User: The target is the protein GrpE from Cytophagales, possibly just one domain: MNKENIDEKELKDTQQSTESDDNAAEMGDTPDNLDEIKEGVESKSEQNDQAEASETEKKLLRLEDELAESKDKYLRLYSEFENFRRRTAKEKLEMVQTANEDLMQALIPIIDDFERAEKSFEDEKTDLEAAKEGVQLIYNKFKKVLEQKGLKAMEGKEGMDFDPEFHEAITQIPAPKKNLKGKVVDVVEKGYMLKEKVIRYAKVVIGN

The starting binder is a nanobody: EVQLVESGGGLVQAGGSLRLSCVASGITISNDYLAWYRQPPGNERDWVATIYGNYISYADSVKGRFTVSRDNAKNTLYLQMNSLEPEDTATYYCWDSQSKIWGQGTLVTVSS

Modelled complex:
């Protein structure tokens, strides 16, 4: 019942093209033996007509066999297509379900590092400068893990041109300098790419 | 009616401190891009500081001396100015992205 692309139209065309010539069931209606028995003298032209009817019935049987073979080939091809679709959909689902596994495993040590840092902040004897250095180390490790998985921050600086392929303007402000009119004057949120795909636009402010 | 009202300006000696306030009425500014500008006498208006959510940015001339903050409960933007210099003398304005209006300004004079 899931036969949608080559289904009813192709099946109708196949049935029409194989029904081509002999619709006559002349063998059933005009048996050779009954005509001869009734009259005893039938013309030879009637026997020739019965012979042609028999040959027509043989053509019909061959066409019916060819139709059955074509239908079987069609159903086999359709089954192969449906098996391919089902296998491909299952493989895609499995890929989606496992795609995050490698990333999550890489991030677990980062979670562990933050939990250690949070516990050390409960210790009042922790030096503030040492705590800042510890947090910075965790941040660097986190960023490196994400970069190894294909994450890349967009570079942004004051005075760059606005580019709607990479930037989302959240507002306009009076330009801090005349040369910044129509330019990006502030990047309030970094944009990110995954490999070469933008997954978050940079949120920027335009000078006016 | 939407208004921004700056206050807290005055005369102060070099090295002193002032805290400016910008109170918004008629709108809620808690999620807005907010900025402080200043206009020195006889000069154009210069950008000073920006706050938008957790994002904060300062002009180079005021980094380390000025601190921008906001109190959402009071619908107020603040500018804490420390280690003031005579070059900080200006009329200070706040600006709000939602309303796109200026306040009337508050004058800060820093004497040597």

How does it sit?

Reply: It lies against the target's strand residues Q172 to P174, V185 to V188 and V205, and loop residues I170 and T171. Numbered sequentially, the binder uses Y33 in CDR1, Y52 and Y55 in CDR2, and W95 and S97 in CDR3. Framework residues Y37, W47 and W102 meet target prolines, while E44 pairs with target K178. All structures and binding changes here are computed, not measured.

User: Binder Y52 packs against target I170 and V188, and W95 against I173 and P174. How does binding shift, if at all, with Y52M/W95F?

Reply: It shifts upward in the prediction, making this mutant the parent. M52 and F95 keep the same partners, and binder S97 gains a hydrogen bond to T171. Smaller hydrophobic side chains may fit more closely, though neither edit is isolated.

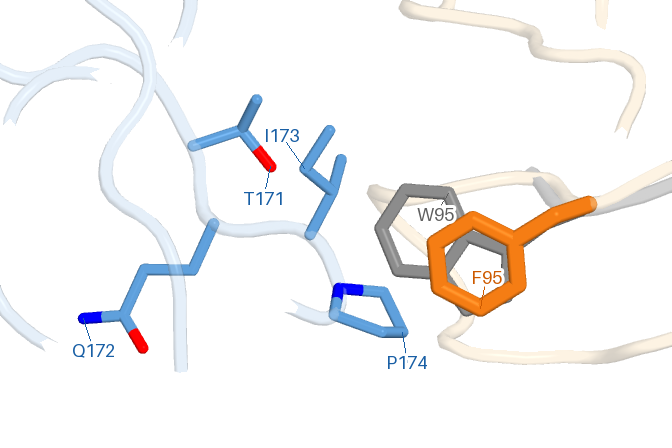
W95F beside target T171 to P174, with the old side chain gray, the new one orange and target residues blue. Dashes in these pictures mark polar contacts in a single prediction; the text goes by what most predictions agree on, which may be fewer bonds.

User: Binder Y55 lies along target D186 to V188, hydrogen-bonding to D186, while S97 touches and hydrogen-bonds to T171. What's the verdict on Y55I/S97Y?

Reply: Unfavorable: much weaker predicted binding, with no reliable placement on the target. Isoleucine cannot hydrogen-bond through its side chain, and tyrosine may crowd T171.

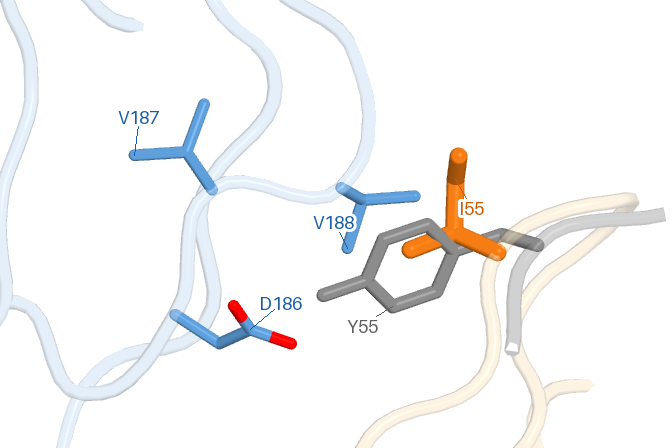
Y55I beside target D186, V187 and V188.

User: Could Y55G/S97A, at those same contacts, weaken the interaction?

Reply: Yes, it likely weakens it greatly, and the binding geometry becomes uncertain. Added bulk cannot explain this one, but both hydroxyls and an aromatic ring are gone.

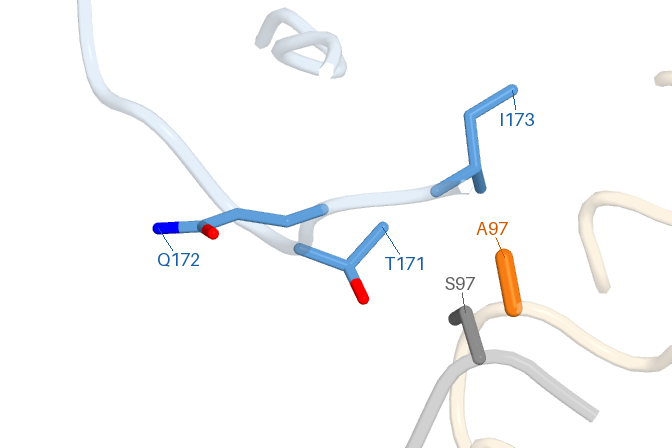
S97A beside target T171, Q172 and I173.

User: Binder F95 rests on target I173 and P174, and S97 bonds to T171. Classify binding with F95Y/S97N as increased, decreased or unchanged.

Reply: Decreased, sharply, in the model, which finds no convincing arrangement. Tyrosine may push a hydroxyl into a hydrophobic contact, or asparagine may be too long to bond as serine does.

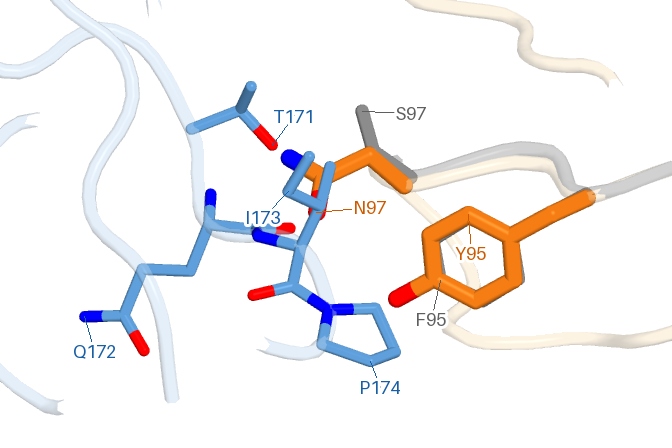
F95Y/S97N laid onto the parent's pose, near target T171 to P174.

User: Binder S57, in CDR2, has no steady target contact, while F95 meets I173 and P174. What happens with S57N/F95W?

Reply: Binding probably stays level, so the parent is kept. N57 hydrogen-bonds to target D186 and W95 keeps the packing, but S97 loses its bond to T171. The gain and loss may cancel.

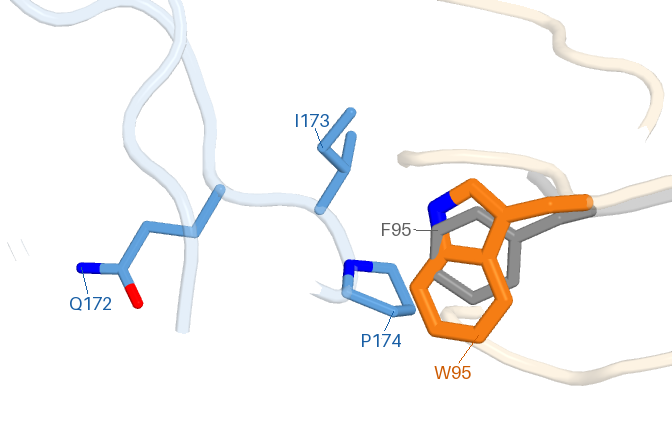
F95W beside target Q172, I173 and P174.

User: Binder Y33 touches target T171, I173, D186, V188 and V205, hydrogen-bonding to D186. F95 also touches I173. Which way does Y33Q/F95I move binding?

Reply: Far downward, by prediction, with no dependable pose. Both aromatic rings around I173 disappear, and their replacements may cover this hydrophobic patch poorly.

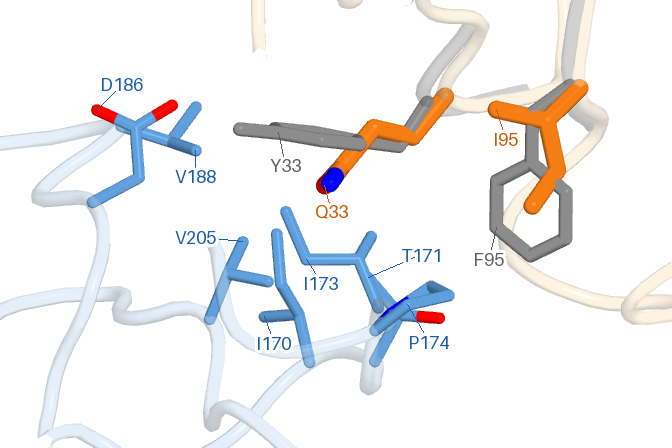
Y33Q/F95I laid onto the parent's pose, near target T171, I173, P174, D186, V188 and V205.

User: Binder T50, in CDR2, only grazes target D186, which Y33 bonds to. What's the verdict on Y33Q/T50R?

Reply: Unfavorable: the computed binding is far weaker and the placement unresolved. Glutamine may again fail to replace Y33's broad packing, but arginine's own effect cannot be separated here.

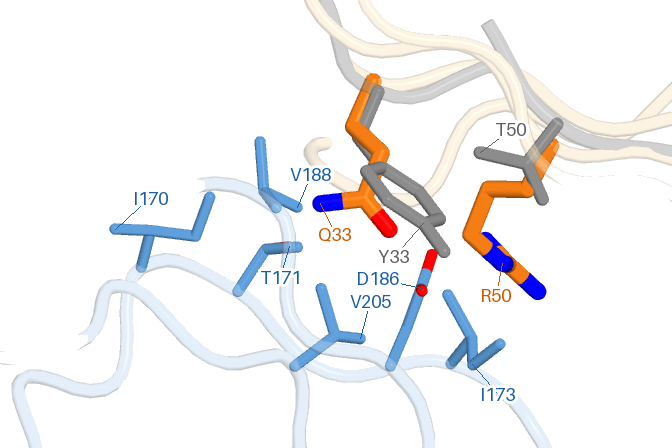
Y33Q/T50R laid onto the parent's pose, near target I173, D186, V188 and V205.

User: Could Y33W/F95L, changing the two rings that share target I173, weaken the interaction?

Reply: Yes, a large loss is predicted, without a trustworthy pose. Both replacements are hydrophobic, so shape may matter. Tryptophan is also missing the hydroxyl that Y33 offers D186.

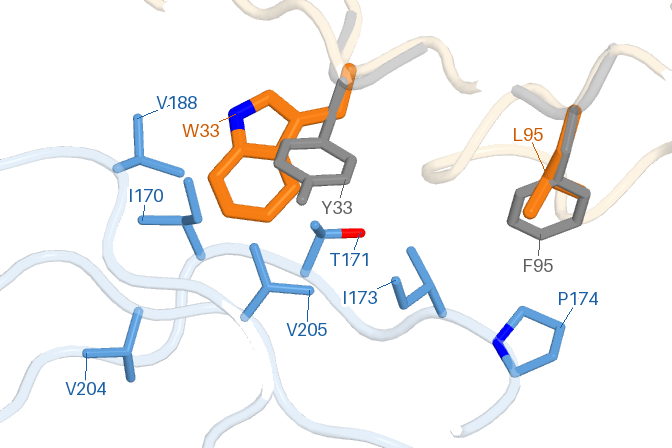
Y33W/F95L laid onto the parent's pose, near target I173, P174, V188 and V205.

User: Binder Y55 covers target D186 to V188, whereas K100, in CDR3, makes no lasting contact. How would you classify binding with Y55R/K100S?

Reply: Greatly decreased in the prediction, with no clear docking. Arginine could in principle pair with D186, but may replace the ring poorly against the valines. Y55R is the likelier cause, though unproven.

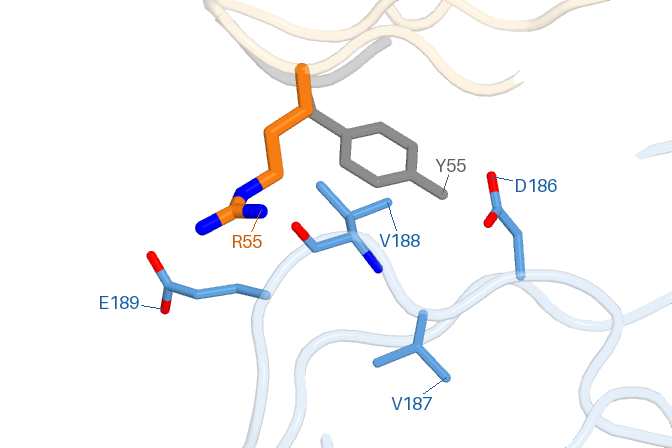
Y55R laid onto the parent's pose, near target D186 to E189.

User: What happens with S57D/F95W, changing the binder's noncontacting S57 and its ring on target I173 and P174?

Reply: Binding probably deteriorates severely, and no pose is convincing. This mutant differs from S57N/F95W only at position 57, which implicates aspartate. Its negative charge plausibly repels target D186.

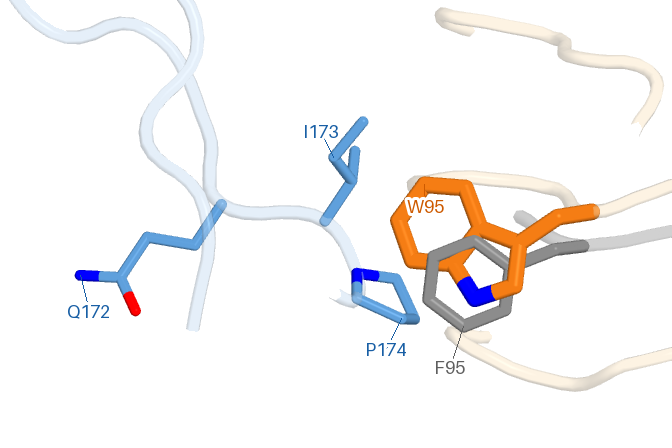
F95W beside target Q172, I173 and P174.

User: Binder T50 brushes target D186, and Y55 bonds to it. How does binding shift with T50I/Y55Q?

Reply: It shifts steeply downward in the model, leaving the contacts uncertain. Glutamine can hydrogen-bond but lacks a ring to lay on the valines, while isoleucine may put a nonpolar group beside D186's charge.

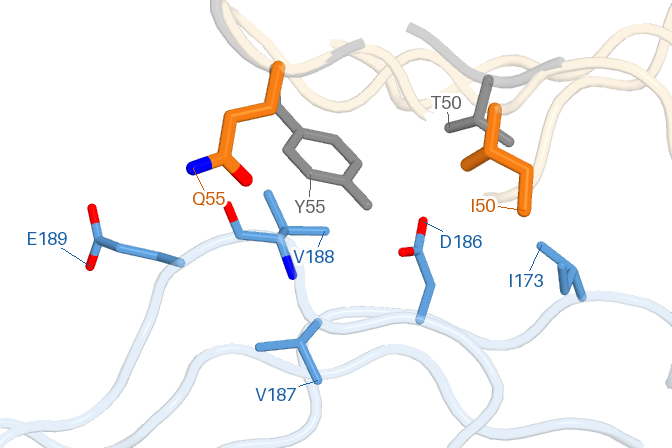
T50I/Y55Q laid onto the parent's pose, near target I173 and D186 to E189.

User: What's the verdict on Y55K/F95S, replacing the binder's rings on target D186 to V188 and on I173 and P174?

Reply: Unfavorable: far weaker binding is expected, with no settled placement. Whatever charge attraction lysine offers probably cannot repay the packing lost on two strands.

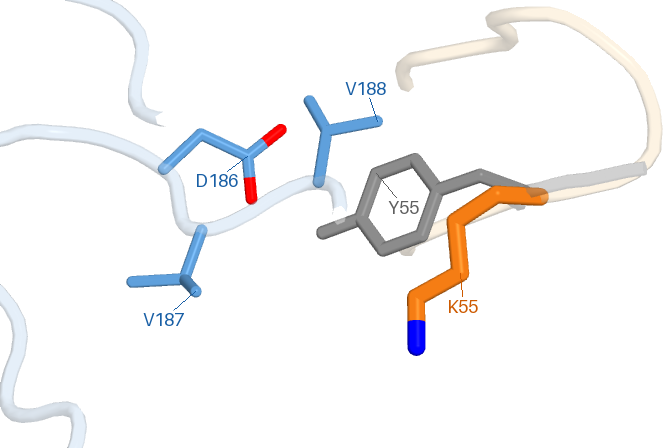
Y55K laid onto the parent's pose, near target D186, V187 and V188.

User: Binder Y33 and Y55 both bond to target D186 and touch V188. Could Y33N/Y55V weaken the interaction?

Reply: Yes, very likely by a lot, and the model cannot place the binder reliably. These shorter side chains probably reach neither partner well.

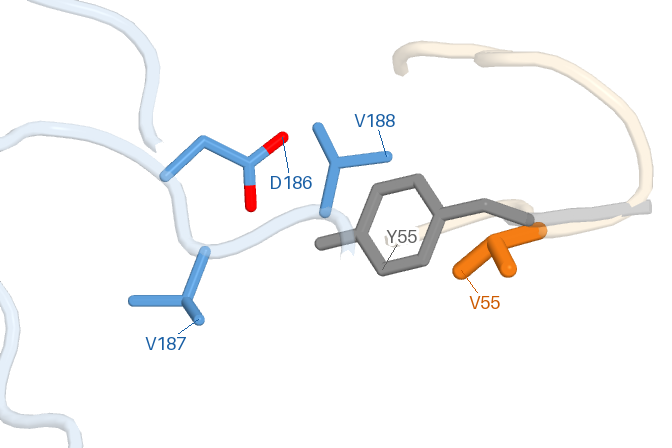
Y55V laid onto the parent's pose, near target D186, V187 and V188.

User: Binder Y33 hydrogen-bonds to target D186, and S97 to T171. Classify binding with Y33F/S97I.

Reply: Decreased, and heavily so by prediction, with no credible pose. The ring survives but both hydroxyls go, suggesting that at least one matters, or that isoleucine is too bulky.

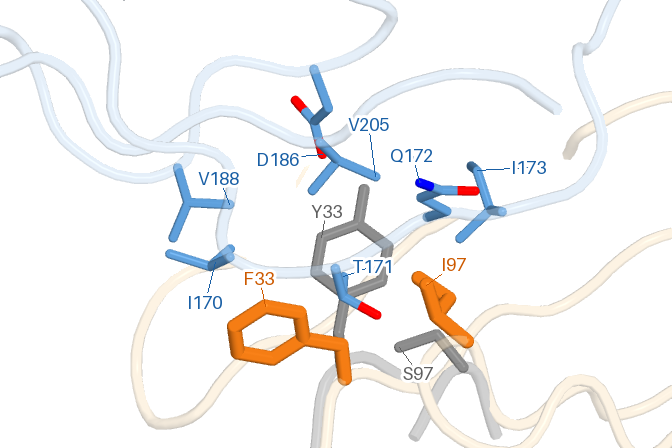
Y33F/S97I laid onto the parent's pose, near target T171, I173, D186, V188 and V205.

User: Binder T50 hardly reaches target D186, and K100 has no steady partner. What happens with T50R/K100W?

Reply: Binding probably improves, and this mutant becomes the parent. R50 packs against D186, forms a salt bridge with it and hydrogen-bonds to the V185 backbone. W100 lies on Q172, I173, P174 and N208. Both add contacts where there were few, so either could contribute. Since R50 fits here, Y33Q looks the likelier problem in Y33Q/T50R.

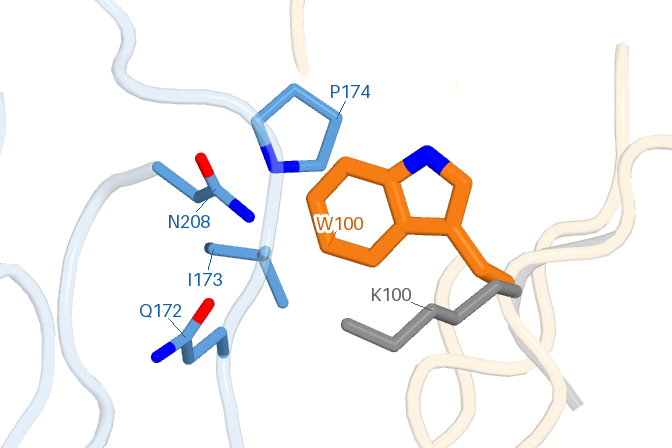
K100W beside target Q172, I173, P174 and N208.

User: Which design is best overall?

Reply: The one carrying T50R/Y52M/W95F/K100W. It is predicted to bind far better than the start, with moderate confidence in its interface: EVQLVESGGGLVQAGGSLRLSCVASGITISNDYLAWYRQPPGNERDWVARIMGNYISYADSVKGRFTVSRDNAKNTLYLQMNSLEPEDTATYYCFDSQSWIWGQGTLVTVSS

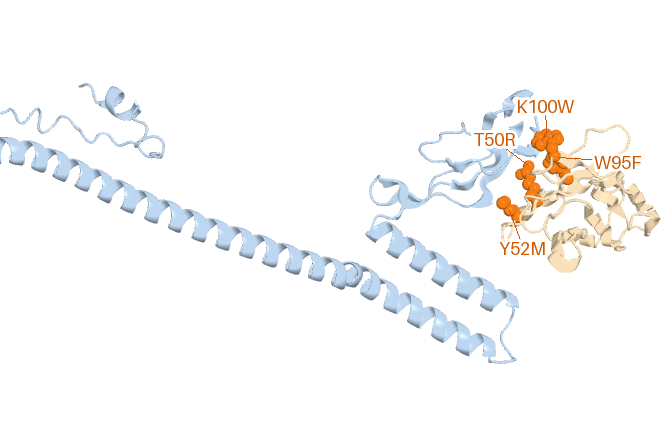
The whole final complex, target pale blue and binder pale orange, with side chains that differ from the start as orange spheres.

User: What does this target want from a binder?

Reply: The predictions favor hydrophobic cover on its strands and polar partners for its D186. On the binder, that means tyrosines at 33 and 55, which supply both, and arginine at 50. Methionine at 52 suits target I170 and V188. Around target P174, the favored arrangement is aromatic: phenylalanine at 95, where tryptophan is also tolerated, and tryptophans at 100 and 102. A small serine at 97 suits target T171.

The predictions argue against a negative charge at 57, near target D186, and against replacing Y33, Y55 or S97. Every mutant changing one of those three fares far worse, although the edits come in pairs, so each residue's individual importance remains an inference.